Our starting design was an antibody Fv set against a YgiT-type zinc finger domain protein from Oscillospiraceae.

Target sequence: MGCFFCKGTLKNSFTNHVVNLQNCIIIIKNVPCEECTQCGETFYSDDVAEQLEEIVNKFKKMVRDVAIFDYANMVA

Starting design: VH: QVQLVQSGSEVKKPGASVTVSCKASGYTSTNRNTHWVRQAPGQGLEWIGWIHINNGKTNYGQKFEDRVSMTRETSISTAYMELRSLRSDDTAVYYCLTLGQRRSERSQYWGQGTLVTVSS VL: DIQMTQSPSTLSASVGDRVTITCRASQTIDDYVAWYQQKPGKAPNILIYKASNLANGVPARFSGGGSGTEFTLTISGLQPDDFATYYCQQGDSLPPTFGQGTKVEIK

The two are predicted to dock like this:
Amino acid sequence: MGCFFCKGTLKNSFTNHVVNLQNCIIIIKNVPCEECTQCGETFYSDDVAEQLEEIVNKFKKMVRDVAIFDYANMVA
Amino acid sequence: QVQLVQSGSEVKKPGASVTVSCKASGYTSTNRNTHWVRQAPGQGLEWIGWIHINNGKTNYGQKFEDRVSMTRETSISTAYMELRSLRSDDTAVYYCLTLGQRRSERSQYWGQGTLVTVSS
Amino acid sequence: DIQMTQSPSTLSASVGDRVTITCRASQTIDDYVAWYQQKPGKAPNILIYKASNLANGVPARFSGGGSGTEFTLTISGLQPDDFATYYCQQGDSLPPTFGQGTKVEIK
Repeated sequence: MGCFFCKGTLKNSFTNHVVNLQNCIIIIKNVPCEECTQCGETFYSDDVAEQLEEIVNKFKKMVRDVAIFDYANMVA
Repeated sequence: QVQLVQSGSEVKKPGASVTVSCKASGYTSTNRNTHWVRQAPGQGLEWIGWIHINNGKTNYGQKFEDRVSMTRETSISTAYMELRSLRSDDTAVYYCLTLGQRRSERSQYWGQGTLVTVSS
Repeated sequence: DIQMTQSPSTLSASVGDRVTITCRASQTIDDYVAWYQQKPGKAPNILIYKASNLANGVPARFSGGGSGTEFTLTISGLQPDDFATYYCQQGDSLPPTFGQGTKVEIK
């Protein structure tokens, strides 16, 4: 499956997921993704996207400033 | 549930510069490109370029390369597009947009648009 | 740059009609063509990606097709909500380029 704006191919990669919320910043490191070799857009599988949502939802009320997680450590 | 909010409309004279901002909010990630597109009154759409919010890498359309600068502030999930040496034919609504990150979705999130009017 | 030329520029139709909008590329391209709907004062909304795939949440009466230099958007059973301007966009080569638009009006 190719990129949305261009004809680039996707390669397996890792990225840091940064979520800016009103009260905090949550950073999840080393997230598996697919990256477009032409434009650099990143995409998550459904499973990864759901896991990221769960992590953010779980910790958004507990974090006041900044929290940094490693994706592999958060996956059960 | 990404929402893009752009800065307000601008009126400029020829030769001036304009900067349009685009802030992403909601449950969003800065690990994306922000694209800039414009639409002159009664006309179609024209792609200007993109910037990656995390690393700041840019790609500009050749038509704009010598007049456009895109920057970002990752900590507030905001992209900026500056267009210099304005001419009357730069009058347009300027949009920012991002792609949805879930691969199975083919969603796009567009800002509300910023009207830039260039007149004497 | 790849030029995308839409026809017609304006199309008058009635609710229930089948309408077809055509987009011609200045050179042969792959199926990296998207279609957008835009209503006055609003940003465009994507309808079709990769020539024939419906974007999430788009009604099934919209369909896309074509290959090479000629691509189409078809609306089968036009509804009141479909009176808008439609744009094609190619993503085969940078920069992405758009057609000039087709306004679909009430007859």

Every structure and binding effect you will meet here was computed, not measured. Numbering runs sequentially along each chain, and residues without a heavy-chain or light-chain label belong to the target.

At the outset, heavy-chain CDR-H1 lay along the target's strands, pairing backbones with Val18 and hydrogen bonding to Glu41. CDR-H3 paired with Tyr44 and reached an acidic helix carrying Asp46, Glu50 and Glu53. The light chain gathered around Lys7, in a loop whose Phe4 and Phe5 offered hydrophobic surface. Each mutant was built on the best design so far, the working design, and compared with it.

## Mutant 1: light-chain Y32D

Light-chain Tyr32 rested against Cys6 and Lys7. With aspartate there, the ranking was about the same. The new residue only grazed Lys7, suggesting that the ring's packing was dispensable. The starting design stayed in place.

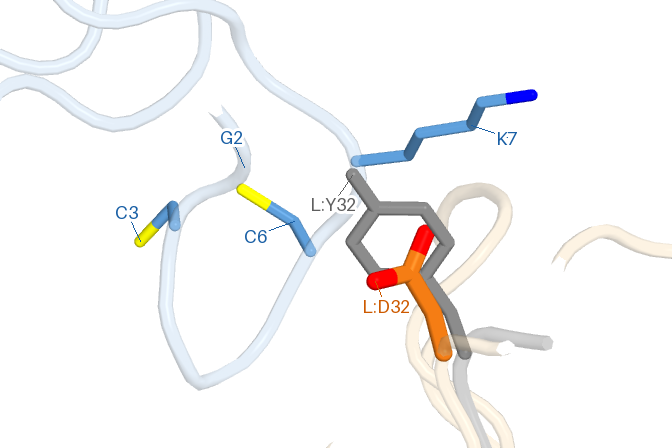
Light-chain Y32D, with the old side chain gray, the new one orange, and target Gly2, Cys3, Cys6 and Lys7 blue. Dashes in these pictures mark polar contacts in a single prediction; the description keeps to bonds found in a majority of the models.

## Mutant 2: light-chain G91S

Light-chain Gly91 shared a backbone hydrogen bond with Lys7. Serine increased the predicted affinity, and this became the working design. It bonded instead to the backbone of Phe5, so a small hydroxyl may have helped anchor that loop.

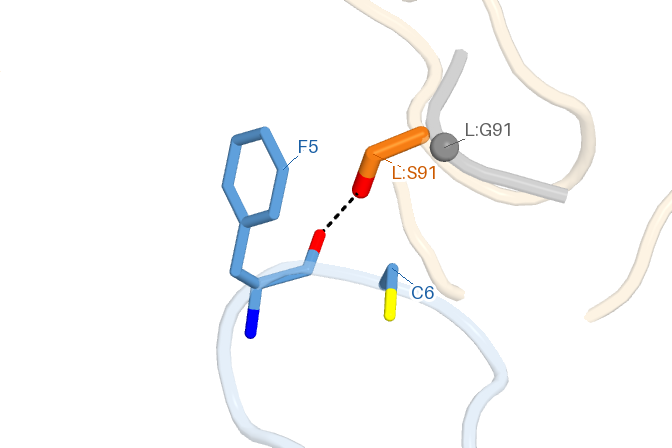
Light-chain G91S beside target Phe5 and Cys6.

## Mutant 3: heavy-chain S107T

Heavy-chain Ser107 had no lasting contact with the target. Threonine left the prediction essentially unchanged and was not kept. It merely brushed Phe4, probably too lightly for an extra methyl group to matter.

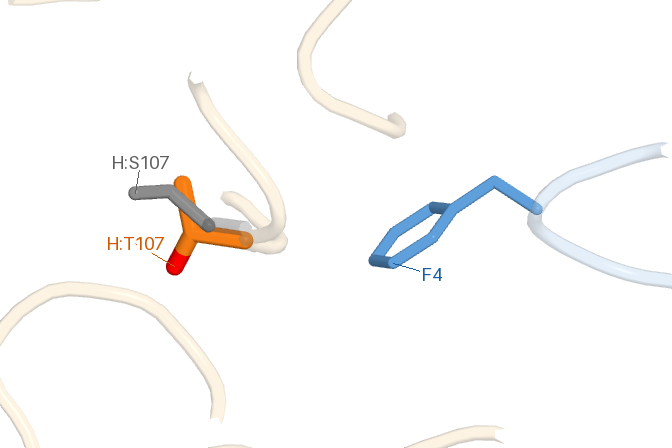
Heavy-chain S107T near target Phe4.

## Mutant 4: heavy-chain R32Y

Heavy-chain Arg32 made only glancing contact with Glu41. The tyrosine mutant ranked worse. Its ring skimmed Thr42, while heavy-chain Thr30 lost its backbone bond to Val18. Perhaps the arginine had supported the loop's shape, or its charge had suited the nearby glutamate.

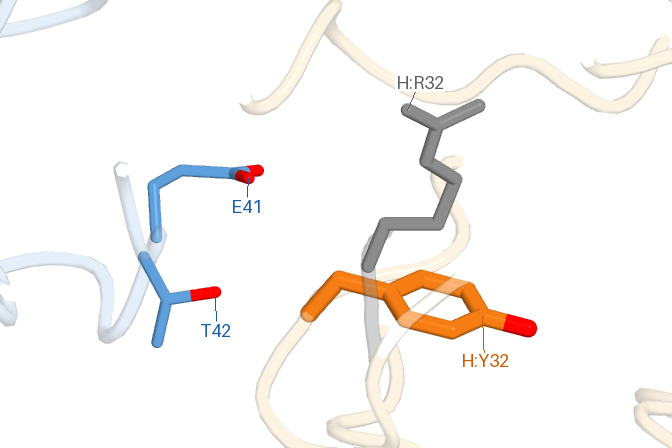
Heavy-chain R32Y with target Glu41 and Thr42.

## Mutant 5: heavy-chain G26D/S29V/R102Y

Heavy-chain Gly26 grazed Asn20 and Leu21, and heavy-chain Ser29 leaned on His17. Heavy-chain Arg102 lay across Asp46 and Ala49, forming salt bridges with Glu50 and Glu53.

Together, the mutations were predicted to weaken binding. The aspartate hardly reached Asn20, the valine found no stable partner, and the tyrosine packed against Tyr44 and Ala49. The salt bridges and the Val18 backbone bond disappeared, and either loss could have contributed.

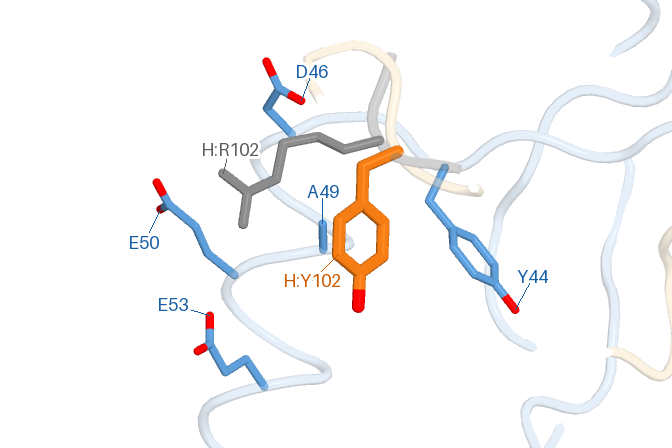
Heavy-chain R102Y among target Tyr44, Asp46, Ala49, Glu50 and Glu53.

## Mutant 6: light-chain S91T

Recall that light-chain Ser91 bonded to the backbone of Phe5. Threonine came out behind in the prediction. It kept that bond and even added packing against Phe5, but contacts elsewhere with Phe4, Lys7 and Glu50 fell away. The branched side chain may have been an awkward fit.

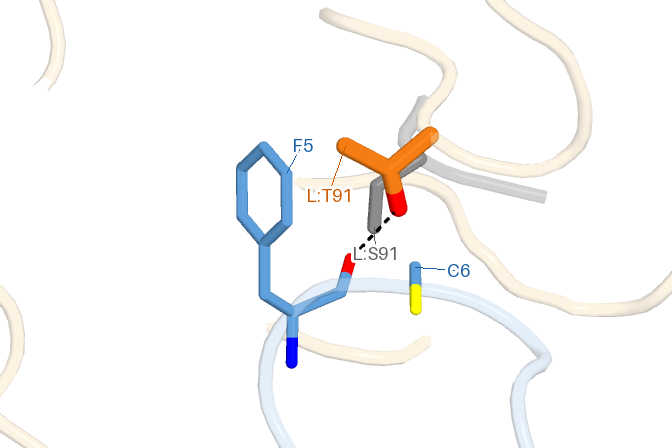
Light-chain S91T beside target Phe5 and Cys6.

## Mutant 7: heavy-chain R102E

This mutation reversed the charge of heavy-chain Arg102, the partner of Glu50 and Glu53. Predicted affinity decreased. Glutamate retained only the packing against Ala49. The likely reason was electrostatic, since a negative side chain now faced an acidic helix.

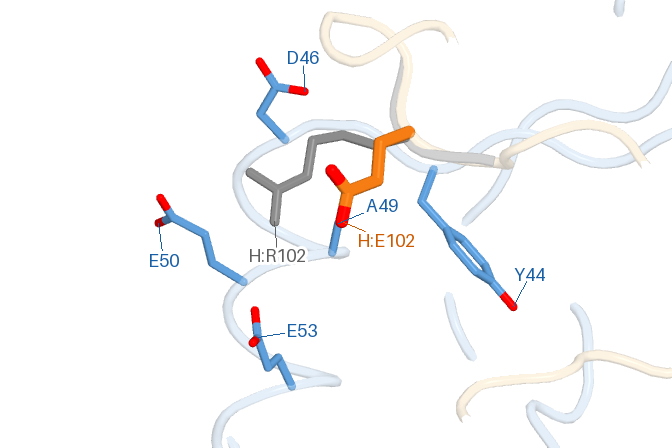
Heavy-chain R102E among target Asp46, Ala49, Glu50 and Glu53.

## Mutant 8: heavy-chain S29M/H52N/L99N

Heavy-chain Ser29 touched His17, heavy-chain His52 brushed Gly40, and heavy-chain Leu99 sat against Phe5 and Glu41. The combination underperformed in silico.

Both asparagines made hydrogen bonds, heavy-chain Asn52 to the Gly40 backbone and heavy-chain Asn99 to Glu41. The methionine, however, held no contact, and the Val18 backbone bond was lost. Added hydrogen bonds apparently could not compensate, though we cannot blame any one mutation.

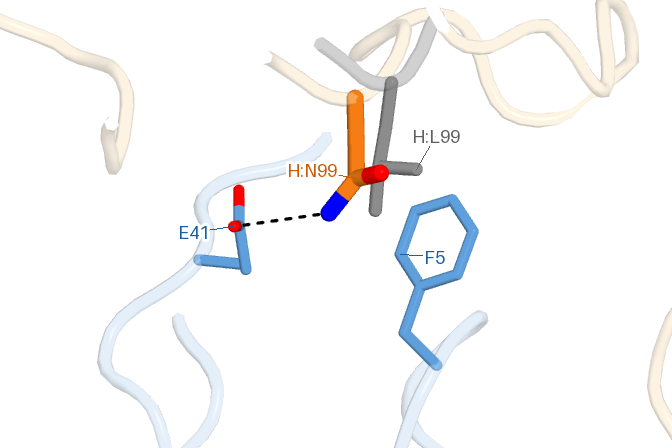
Heavy-chain L99N with target Phe5 and Glu41.

## Mutant 9: heavy-chain Q101H

Heavy-chain Gln101 packed against Tyr44, paired backbones with it, and bonded to the Thr42 backbone. Histidine ranked about level and was not adopted. It preserved both Tyr44 contacts but dropped the Thr42 bond, which therefore seemed expendable.

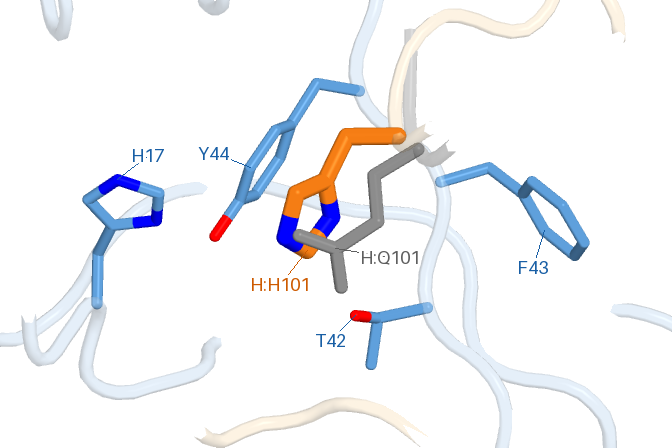
Heavy-chain Q101H near target His17, Thr42, Phe43 and Tyr44.

## Mutant 10: heavy-chain T30Q/R106I, light-chain D30L

Heavy-chain Thr30 paired backbones with Val18, heavy-chain Arg106 skimmed Phe4, and light-chain Asp30 formed a salt bridge with Lys7. This mutant ranked worse.

The glutamine paired with Asn16 instead, the isoleucine packed against Phe4, and the leucine touched Lys7 without a salt bridge. The shifted strand pairing was a plausible cost, but it was not tested alone.

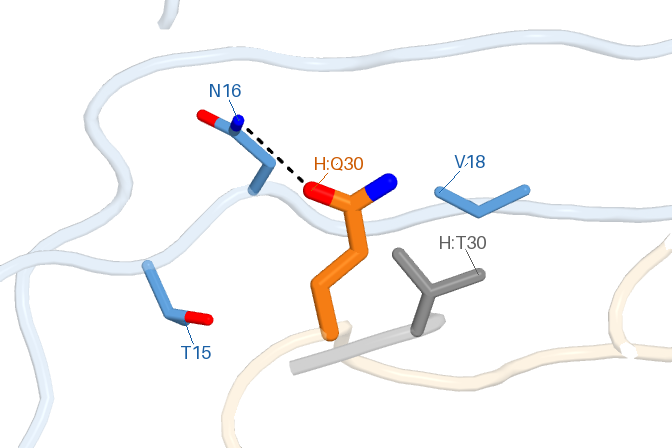
Heavy-chain T30Q with target Thr15, Asn16 and Val18, the old binder overlaid on the new pose.

## Mutant 11: heavy-chain T28D/S29H/T30V

Heavy-chain Thr28 lightly touched Val18 through Asn20, while its next two neighbours held His17 and the Val18 backbone. Replacing all three lowered predicted affinity. The aspartate and histidine made only marginal contacts, and the valine packed against Val18 without the backbone bond. The loop had probably loosened from the strand.

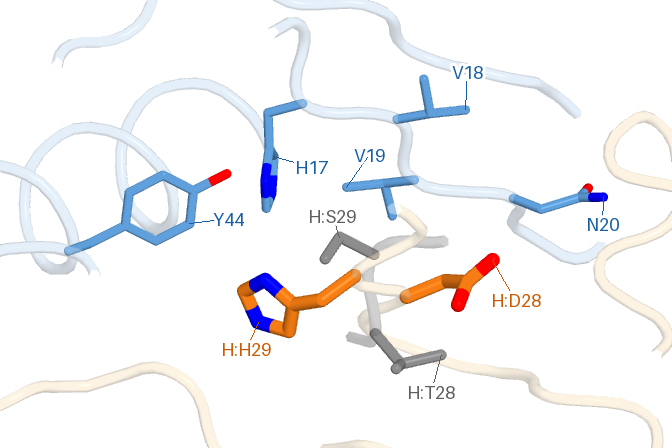
Heavy-chain T28D/S29H near target His17, Val18, Val19 and Asn20.

## Mutant 12: heavy-chain S29K

Here heavy-chain Ser29, which rested on His17, was changed alone. Lysine was predicted to weaken binding. It scarcely engaged His17 and Val18, suggesting that this spot beside the strand suited a small side chain.

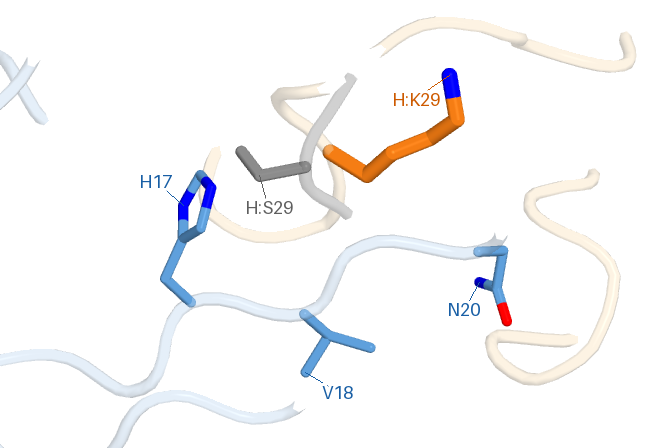
Heavy-chain S29K beside target His17, Val18 and Asn20.

## Mutant 13: heavy-chain S29N/Q101M, light-chain S91M

Heavy-chain Ser29 met His17, heavy-chain Gln101 engaged Thr42 and Tyr44, and light-chain Ser91 bonded to Phe5. In the prediction, the trio came out behind.

The asparagine made only faint contacts, and the Val18 backbone bond vanished. Heavy-chain Met101 kept the Tyr44 contacts, while light-chain Met91 traded its hydrogen bond for packing against Phe5. Lost polar anchoring at several sites may have added up.

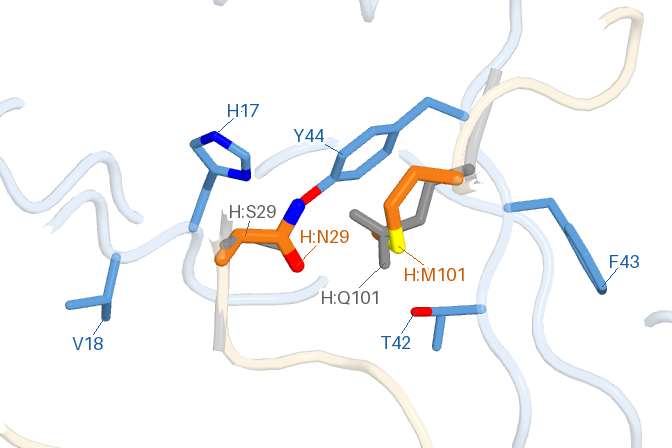
Heavy-chain S29N/Q101M with target His17, Val18, Thr42 and Tyr44.

## Mutant 14: heavy-chain R103P/R106K, light-chain L94T

Heavy-chain Arg103 touched Phe4 and Ser45, formed a salt bridge with Glu34, and paired backbones with Tyr44. Heavy-chain Arg106 grazed Phe4, and light-chain Leu94 lay against Gln38. The mutant underperformed in silico.

Proline, which has no backbone hydrogen to donate, lost the Tyr44 bond as well as the salt bridge. Neither the lysine nor the threonine held the target, so the cost may have been shared.

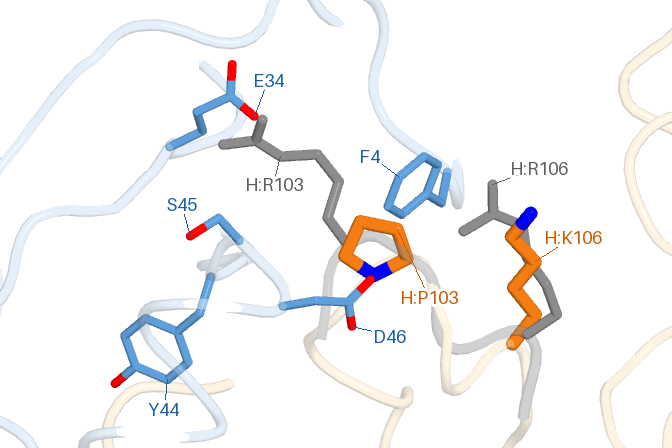
Heavy-chain R103P/R106K among target Phe4, Glu34, Tyr44 and Ser45.

## Mutant 15: heavy-chain T28V/N33Y/R102A

Heavy-chain Thr28 skimmed the Val18 strand, heavy-chain Asn33 bonded to Glu41 and the Cys39 backbone, and heavy-chain Arg102 bridged to the acidic helix. Predicted affinity fell.

The valine remained peripheral, the tyrosine kept the Cys39 bond but lost the one to Glu41, and the alanine barely reached the helix. Both lost interactions with acidic residues were plausible causes.

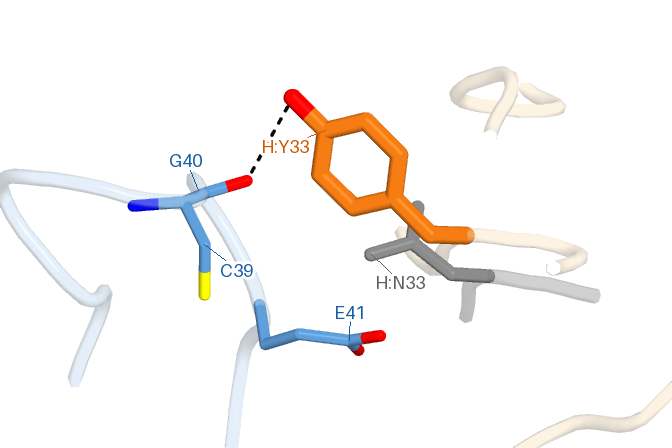
Heavy-chain N33Y beside target Cys39, Gly40 and Glu41.

## Mutant 16: heavy-chain H35W

Heavy-chain His35 packed against Phe5 and bonded to Glu41. Tryptophan made no appreciable difference to the ranking and was not retained. It kept both interactions and reached Cys39, but heavy-chain Trp50 lost contact with Phe5. Gains and losses may have cancelled.

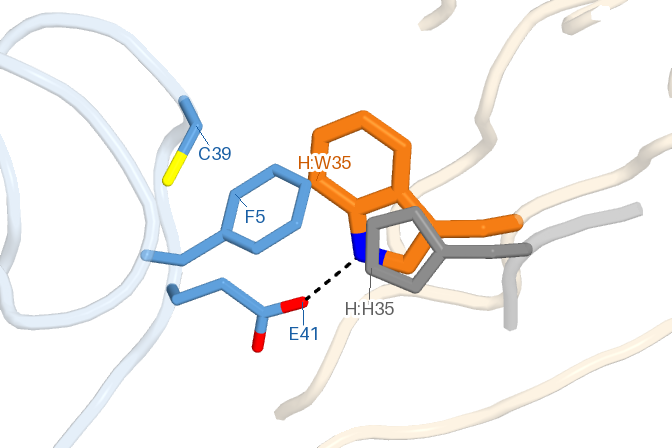
Heavy-chain H35W with target Phe5, Cys39 and Glu41.

## Mutant 17: heavy-chain R102M

Heavy-chain Arg102, with its salt bridges to Glu50 and Glu53, gave way to a long, neutral side chain. The result ranked worse. Methionine packed only against Ala49. Taken with the glutamate, tyrosine and alanine mutants, this suggested that the position needed positive charge as well as reach.

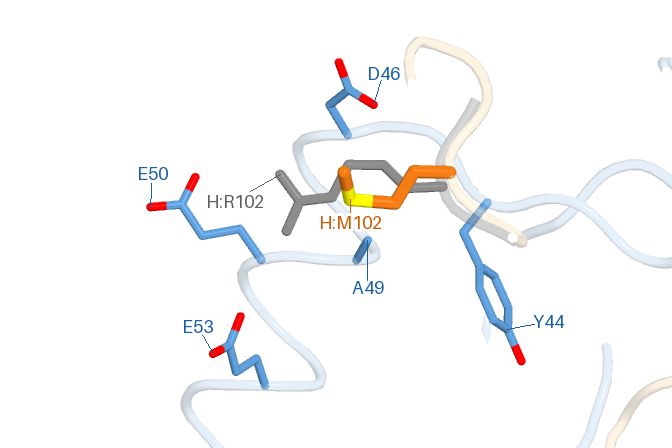
Heavy-chain R102M among target Asp46, Ala49, Glu50 and Glu53.

## Mutant 18: heavy-chain G100T/R103I, light-chain D92Y

Heavy-chain Gly100 brushed Phe43. Heavy-chain Arg103 paired with Tyr44 and formed a salt bridge with Glu34, as light-chain Asp92 did with Lys7. This combination outperformed the working design in silico and replaced it.

The threonine still only brushed Phe43, and the tyrosine lay against Lys7. The isoleucine kept the Tyr44 backbone bond while packing against Met1, Phe43, Tyr44 and Ser45. Elsewhere, heavy-chain Leu99 reached Phe43, and heavy-chain Ser29 gained hydrogen bonds to His17 and Val18. Hydrophobic packing may have outweighed the lost salt bridges to Lys7, Glu34 and Glu50, although no single mutation could take the credit.

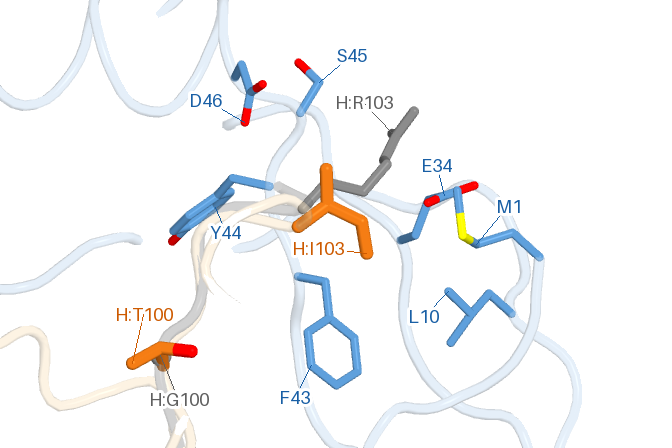
Heavy-chain G100T/R103I among target Met1, Glu34, Phe43, Tyr44 and Ser45.

## The design and its target

The best design overall carried heavy-chain G100T/R103I and light-chain G91S/D92Y. It ranked far better than the start, and its interface was predicted with moderate confidence.

Final design: VH: QVQLVQSGSEVKKPGASVTVSCKASGYTSTNRNTHWVRQAPGQGLEWIGWIHINNGKTNYGQKFEDRVSMTRETSISTAYMELRSLRSDDTAVYYCLTLTQRISERSQYWGQGTLVTVSS VL: DIQMTQSPSTLSASVGDRVTITCRASQTIDDYVAWYQQKPGKAPNILIYKASNLANGVPARFSGGGSGTEFTLTISGLQPDDFATYYCQQSYSLPPTFGQGTKVEIK

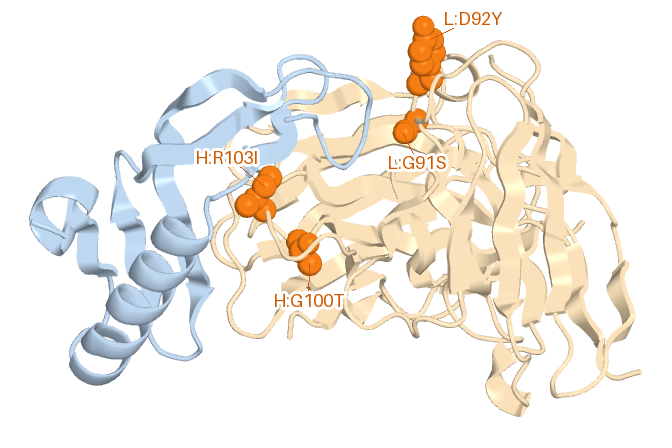
The whole final complex, with the target pale blue, the binder pale orange, and side chains that differ from the start as orange spheres.

So what did this target want? The predictions favored backbone pairing in two places: heavy-chain Thr30 with Val18, and heavy-chain positions 101 and 103 with Tyr44. Around those anchors, they favored a small serine at heavy-chain 29, arginine at heavy-chain 102 facing the acidic helix, and hydrogen-bond donors at heavy-chain 33 and 35 for Glu41. Hydrophobic residues at heavy-chain 99 and 103 and tyrosine at light-chain 92 were supported only in combinations. At light-chain 91, serine ranked above glycine and threonine, although its Phe5 bond was not evident in the final model.

The predictions argued against enlarging heavy-chain Ser29 or light-chain Ser91, removing the positive charge at heavy-chain 102, and placing tyrosine at heavy-chain 32. They also disfavored combinations that disturbed either backbone pairing, including the one with proline at heavy-chain 103.